Reshaping a nanobody interface with CutA

The target is the divalent-cation tolerance protein CutA from Nitrosomonadaceae: MSHDPIGNSCPIVSPMDPVIIMTNFPDRVSALALAKELVDQRLAACVNVLSECSSVYRWKNEIEHADEVPVLIKTLSQNYLQVESLVKRMHPYELPEIIAVRVVEGFPGYMQWITDETMPLPDKT

The starting binder is a nanobody: QVQLVETGGGLVQAGGSLRLSCATSGFTLSRNYLGWYRQAPGKERELVASINRDGDLIYADSVKGRFTISRDNAKNTISLEMNSLKPDDTAVYYCNIYDLSRIRGSNWGQGTQVTVSS

Modelled complex:
Amino acid sequence: MSHDPIGNSCPIVSPMDPVIIMTNFPDRVSALALAKELVDQRLAACVNVLSECSSVYRWKNEIEHADEVPVLIKTLSQNYLQVESLVKRMHPYELPEIIAVRVVEGFPGYMQWITDETMPLPDKT
Amino acid sequence: QVQLVETGGGLVQAGGSLRLSCATSGFTLSRNYLGWYRQAPGKERELVASINRDGDLIYADSVKGRFTISRDNAKNTISLEMNSLKPDDTAVYYCNIYDLSRIRGSNWGQGTQVTVSS
Repeated sequence: MSHDPIGNSCPIVSPMDPVIIMTNFPDRVSALALAKELVDQRLAACVNVLSECSSVYRWKNEIEHADEVPVLIKTLSQNYLQVESLVKRMHPYELPEIIAVRVVEGFPGYMQWITDETMPLPDKT
Repeated sequence: QVQLVETGGGLVQAGGSLRLSCATSGFTLSRNYLGWYRQAPGKERELVASINRDGDLIYADSVKGRFTISRDNAKNTISLEMNSLKPDDTAVYYCNIYDLSRIRGSNWGQGTQVTVSS
């Protein structure tokens, strides 16, 4: 998919735009540990931990296969760097997949809920 | 290269304790993601406990408060202290180290059987 033009254009997304951040974990327990931490820190409104998938890729000139657990993280664009940081800390892989896709439309009540659940808490537990 | 040998499994009554040990060679443990996994018959292999690359500990909810993972970098060992064992803990336990030899793969030992009788 083509990217935006080169230059000093505005960001592709506004900070309050919803995104889905995608990653793949090697097992369900570690994926659920990430999901709980993301929601606890209000970095995601919802995290889906999906059924296992088969990943096929090339590494060091070999075609490799791995069974992985896809994870979908529903949050705001402004939270991407914090989500990336937490995923990197908790991910078993040294080079984890972490990519974001824009939500171009959605049910307004659901979109508002994502905003409500991912705004920073006041300085309290 | 990387060799992983699990020991310490066995038969124990519910409420009992076991200590699993994993002898490793070839790497500095403090720089790698380290874990204990288990697999019961007919079930997927699942993470029991891990030490992430920053040294933080992760536990499956089913074992939190009962199991403790640790490492000894000088002896190249990873340990799992298991207390208050339940029949549901019955499984083959494997230790594991993630490194760049396989970007999404892991290094598995032979496993050690833990059987918890009611």

Residues are numbered sequentially along each chain, not by an antibody scheme. The site on CutA includes a stretch from R89 to E97, a patch from P26 to A33, and strands bearing Y57, W59 and E68. The nanobody's CDR1 meets target H91 and P92, CDR2 lies by R89, and the framework covers D27, V29 and S30. CDR3 reaches across a mixture of aromatic and acidic side chains.

All structures and binding effects here are computed rather than measured. Each variant is made from, and compared with, the best design so far, called the template.

The first variant is Y33→G + I58→V. Binder Y33 rests on target H91 and P92, while I58 only grazes A33 and M90. The result is a much poorer predicted binder, with no reliable pose. Removing the ring may leave a gap, though the two changes cannot be separated here.

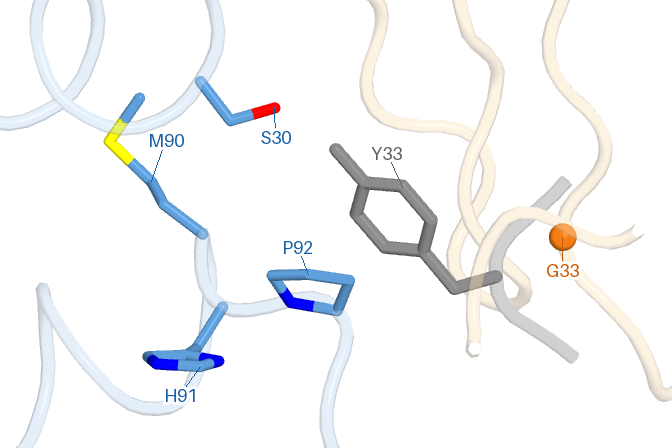
Y33→G near target H91 and P92, with the old side chain gray, the new one orange and target residues blue. Dashes in these pictures mark polar contacts in a single prediction; the text goes by what most predictions agree on, which may be fewer bonds.

Y98→E replaces a CDR3 tyrosine lying against target P26, P92 and Y93. This variant is predicted to bind far more weakly and cannot be placed with confidence. A carboxylate is probably ill suited to a surface of proline and tyrosine rings.

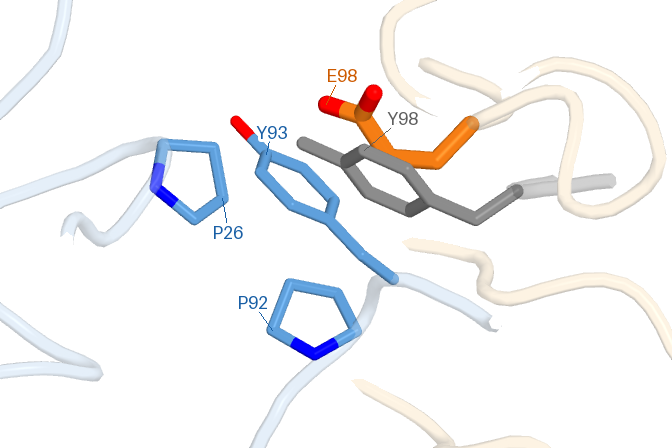
Y98→E beside target P26, P92 and Y93.

R104→E reverses the charge of a CDR3 residue that touches target Y57 and Y93 and forms salt bridges with E68 and E97. It is predicted to destabilize the complex greatly. No clear pose emerges, and repulsion between glutamates is a likely cause.

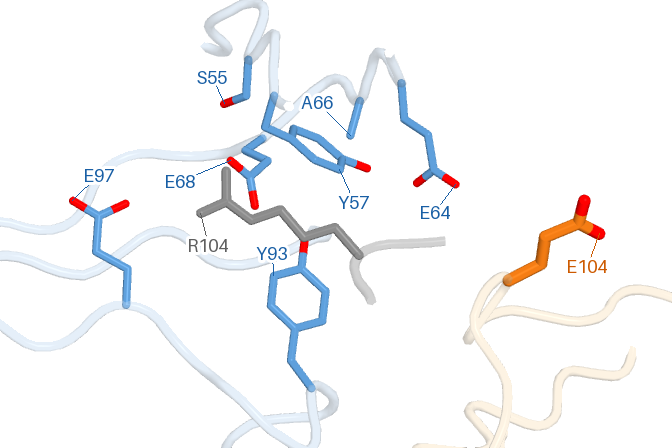
R104→E laid onto the template's pose, near target Y57, E68, Y93 and E97.

Y33→D + R104→G alters both the ring on target H91 and P92 and the arginine paired with E68 and E97. Predicted binding is far weaker, and the placement uncertain. Lost packing and lost charge pairing could both contribute.

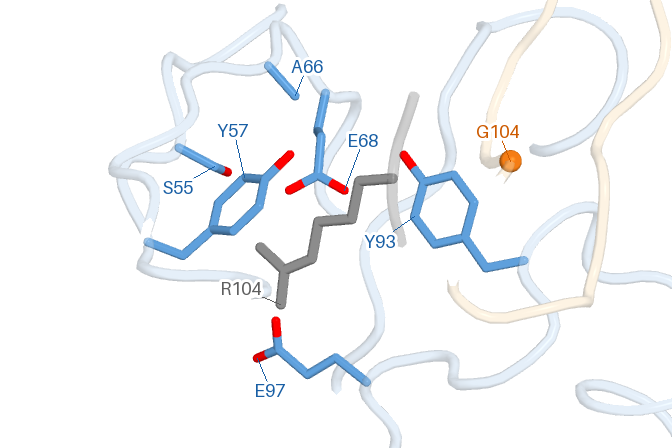
R104→G laid onto the template's pose, beside target Y57, E68 and E97.

Y33→V + R104→F puts hydrophobic residues at those same two contacts. This is also a much poorer predicted binder, without a dependable pose. Valine may be too short to reach target P92, and phenylalanine cannot form salt bridges.

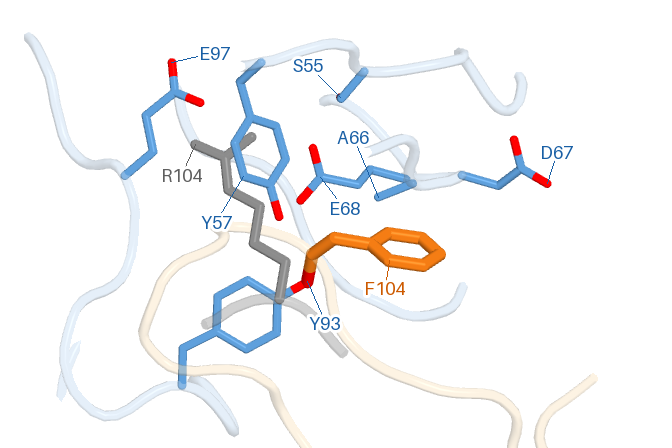
R104→F among target Y57, E68, Y93 and E97.

R104→I changes only the arginine lying among the target's tyrosines and glutamates. The variant is predicted to bind more weakly, and its orientation is unresolved. Hydrocarbon bulk apparently cannot replace arginine's reach and charge.

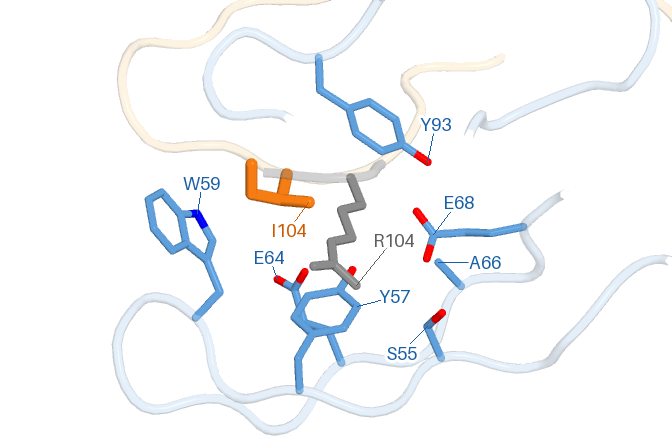
R104→I laid onto the template's pose, near target Y57, E68 and Y93.

S101→W enlarges a CDR3 serine that just brushes target W59 and K60. It is predicted to destabilize the complex. With no trustworthy pose to inspect, crowding by the indole ring is only a guess.

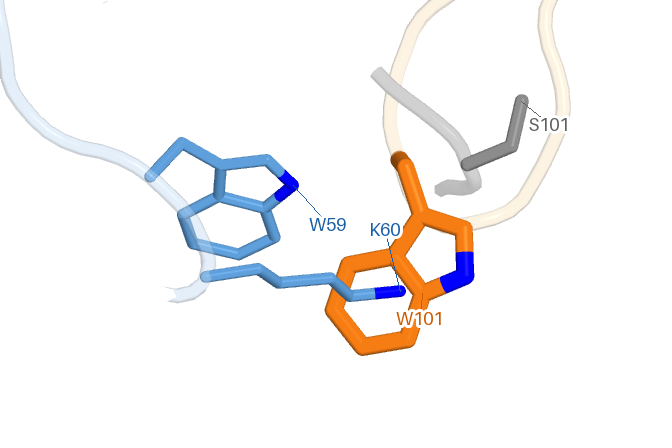
S101→W laid onto the template's pose, beside target W59 and K60.

N52→D + S101→K changes that serine along with a CDR2 asparagine that hydrogen bonds to the backbone of target R89. The pair gives a far poorer predicted binder with no settled placement. Aspartate's side chain cannot donate a hydrogen bond, which may matter, but the lysine could share the blame.

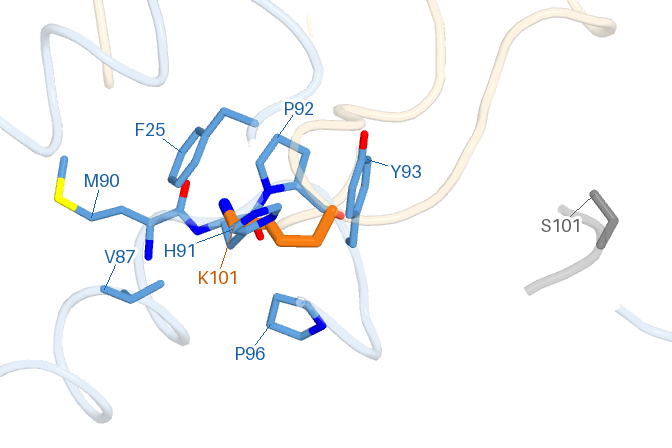
S101→K laid onto the template's pose, with target M90, H91, P92 and Y93.

D54→Y + I103→H replaces a CDR2 aspartate at the fringe of target R89 and a CDR3 isoleucine against Y57, W59 and L95. The variant is predicted to bind much more tightly and becomes the template. Binder Y54 now lies against R89, while H103 touches W59 and L95 and hydrogen bonds to the L95 backbone. Elsewhere, binder I58 settles onto target S30 and A33, although Y33 leaves H91 and L100 loses its backbone hydrogen bond to W59. Both new rings plausibly help, one by covering the arginine and the other by combining packing with a polar contact.

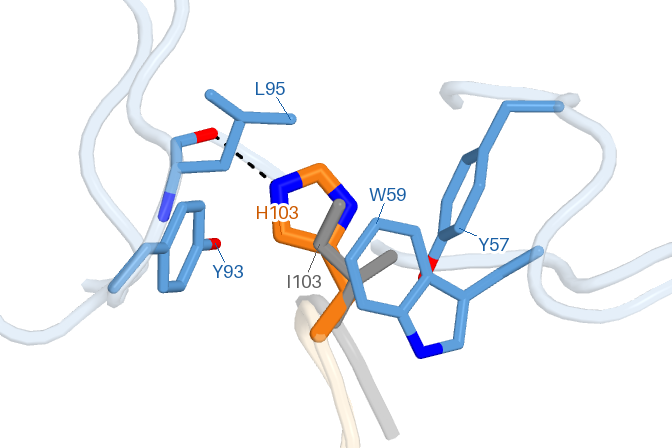
I103→H among target Y57, W59, Y93 and L95.

Y33→L exchanges the ring, now resting on target P92, for a branched side chain. Predicted binding is much weaker, with no convincing pose. Hydrophobicity alone seems insufficient here.

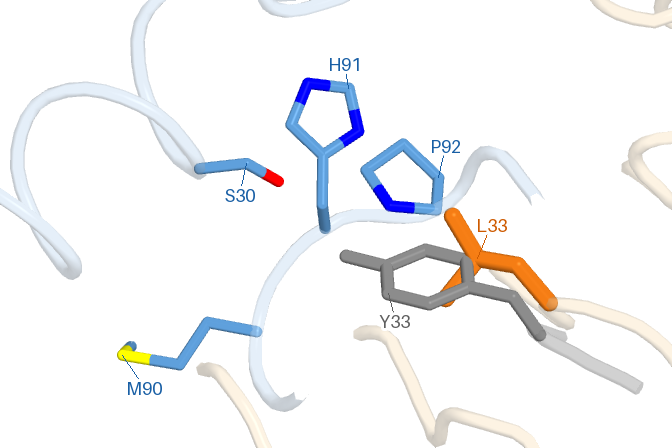
Y33→L near target S30, M90, H91 and P92.

Y98→V shortens the residue spanning target P26, P92 and Y93, and yields a poorer predicted binder. Valine keeps the prolines but misses Y93. Binder H103 also loses its hold on target L95, and R104 comes off Y57, suggesting that the tyrosine helps position the rest of CDR3.

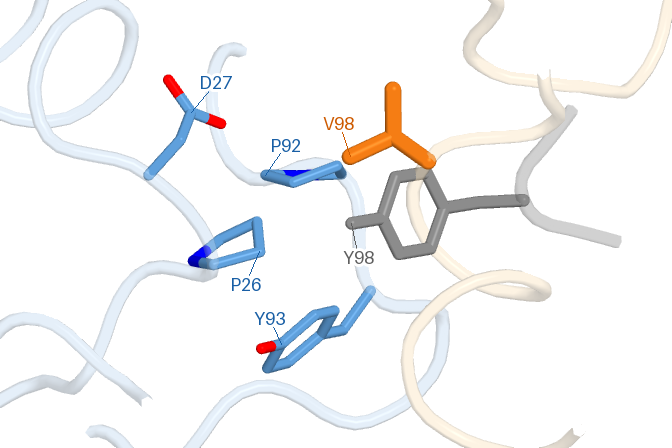
Y98→V beside target P26, D27, P92 and Y93.

Y33→R + R104→E changes the ring on target P92 and the arginine that, in this template, contacts Y57, A66 and Y93 and pairs with E68. Together they are predicted to destabilize the complex severely, leaving its geometry uncertain. This agrees with the earlier charge reversal, but does not isolate the effect of R33.

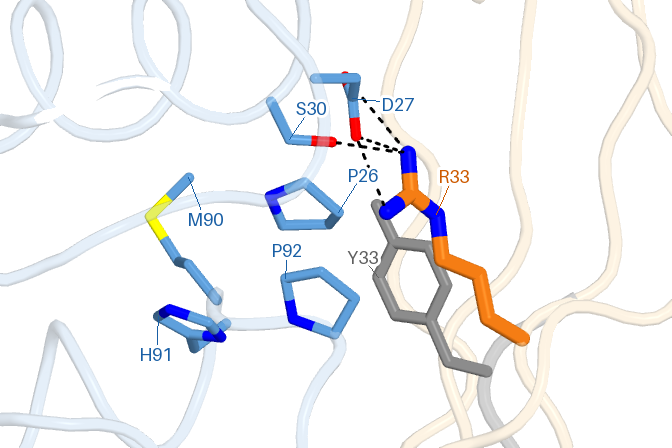
Y33→R near target D27, S30, H91 and P92.

Y33→M + G105→L replaces the same ring and a CDR3 glycine with no consistent target contact. The variant is predicted to bind far more weakly. Methionine still touches target P92 and binder S101 gains a backbone hydrogen bond to W59, but R104 loses both Y57 and E68. Leucine may distort the loop beside R104, though removing the ring could also be costly.

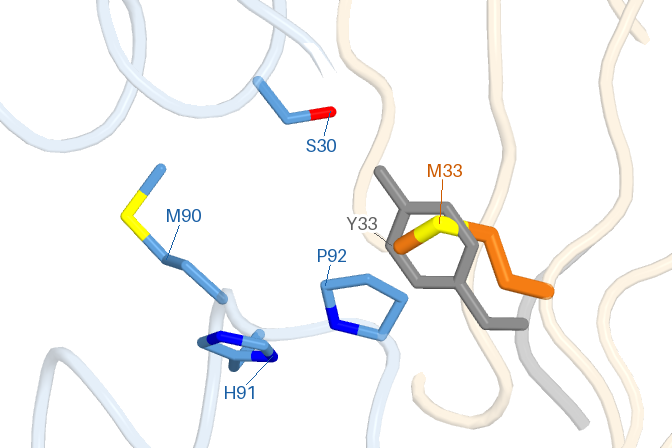
Y33→M beside target S30, M90, H91 and P92.

D56→N + R104→L neutralizes the binder's salt-bridge partners for target R89 and E68, respectively. It is a much poorer predicted binder and cannot be positioned reliably. Losing charge pairs from both CDR2 and CDR3 is a plausible explanation.

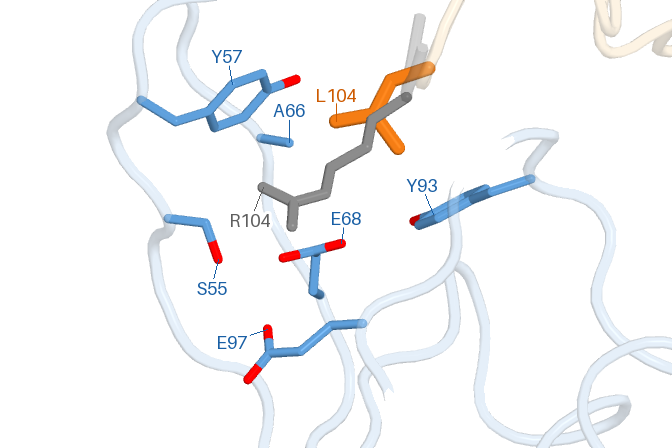
R104→L among target Y57, A66, E68 and Y93.

I58→V trims a CDR2 side chain resting on target S30 and A33. Predicted binding weakens. Valine retains only A33, and new hydrogen bonds from binder Y33 to target S30 and binder Y37 to target D27 apparently do not make up for the lost packing.

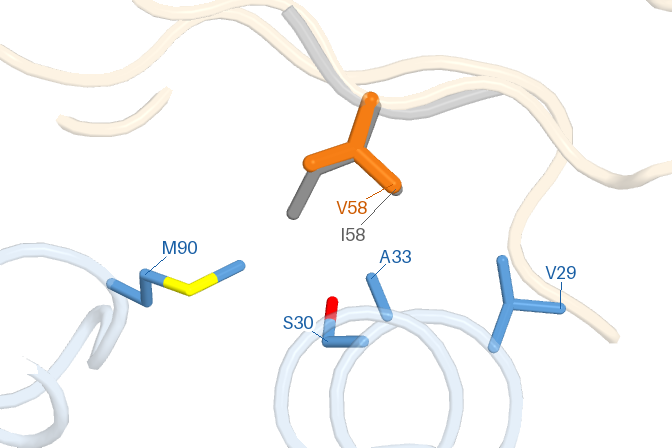
I58→V near target V29, S30, A33 and M90.

Y54→D + I58→V makes that trim while returning the tyrosine on target R89 to aspartate. This is predicted to destabilize the complex greatly. The nanobody shifts: D54 still touches R89, but V58 merely skims M90, and framework L47 and A60 lose target D27 and V29, respectively. Since the loss exceeds that of I58→V alone, Y54 probably helps hold the pose.

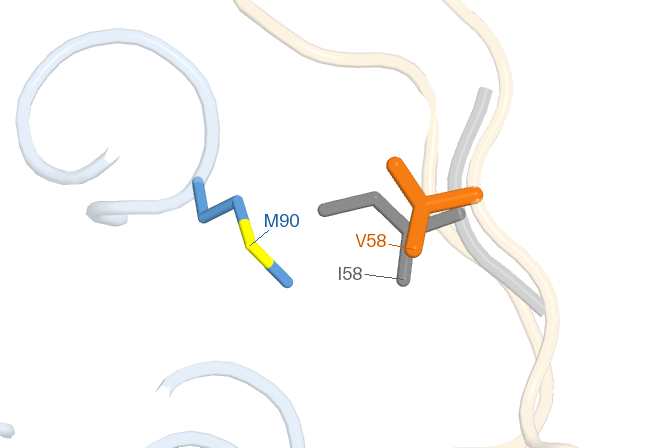
I58→V beside target M90, with the old binder laid onto the new pose.

Y33→F removes only the hydroxyl from the ring on target P92. The result is a poorer predicted binder. The ring keeps its contact, but binder I58 loses target S30. The hydroxyl may support the local arrangement, although the template's contacts show no direct role for it.

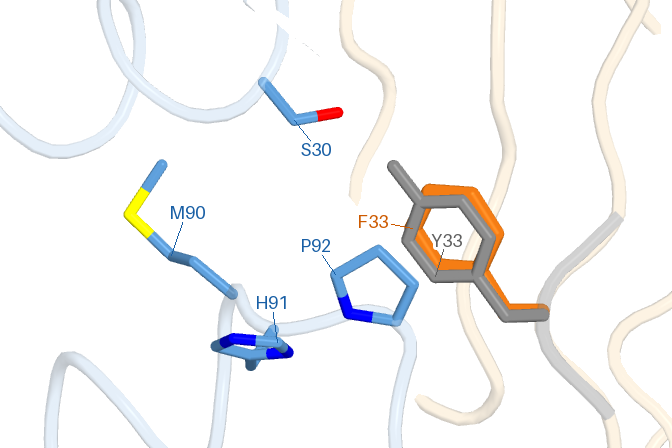
Y33→F near target S30, M90, H91 and P92.

L100→R replaces a CDR3 leucine lying against target E94. This variant is predicted to bind more tightly and becomes the template. Arginine preserves the packing and adds a salt bridge to E94, while binder Y33 regains target H91. Its long stem and charged tip probably suit a glutamate better than leucine does.

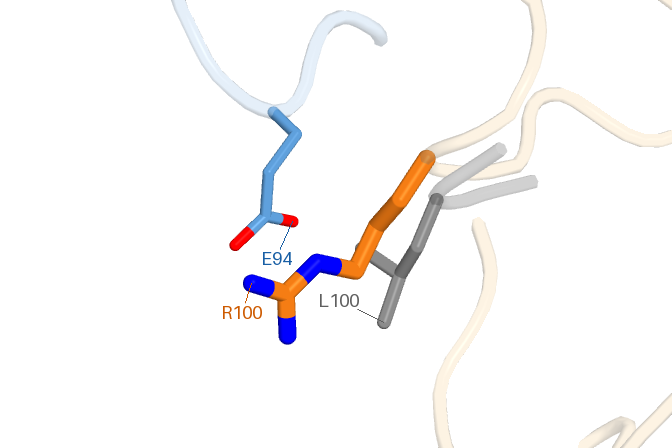
L100→R beside target E94.

The best design overall carries D54→Y + L100→R + I103→H. It is a much better predicted binder than the starting nanobody, with an interface modelled at moderate confidence. Its sequence is: QVQLVETGGGLVQAGGSLRLSCATSGFTLSRNYLGWYRQAPGKERELVASINRYGDLIYADSVKGRFTISRDNAKNTISLEMNSLKPDDTAVYYCNIYDRSRHRGSNWGQGTQVTVSS

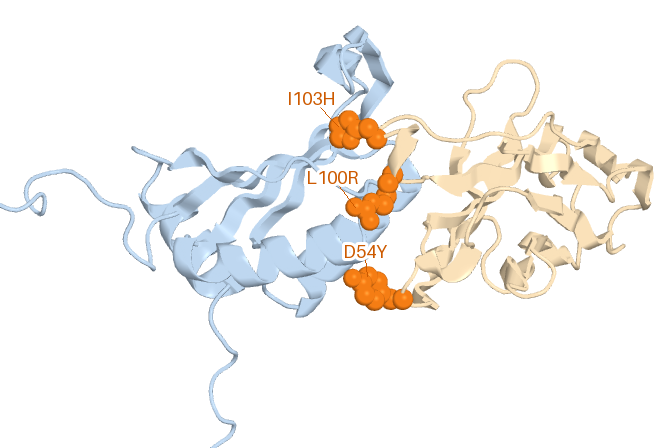
The final complex, with the target pale blue, the binder pale orange and side chains that differ from the start as orange spheres.

Against CutA, the predictions favor aromatic packing around target P92, flanked by complementary charges. Binder positions 33 and 98 do best with tyrosine, and even phenylalanine falls short at 33. Arginine is preferred at 104, where it meets target Y57, Y93 and E68, and at 100, opposite E94. Isoleucine at 58 covers target S30 and A33. Binder Y54 and H103 are favored together, facing target R89 and the Y57, W59 and L95 patch, respectively. Binder N52 and D56 supply polar contacts to R89, though neither is tested alone. The same predictions argue against smaller or charged replacements for Y33 and Y98, acidic or hydrophobic residues at 104, valine at 58 and tryptophan at 101.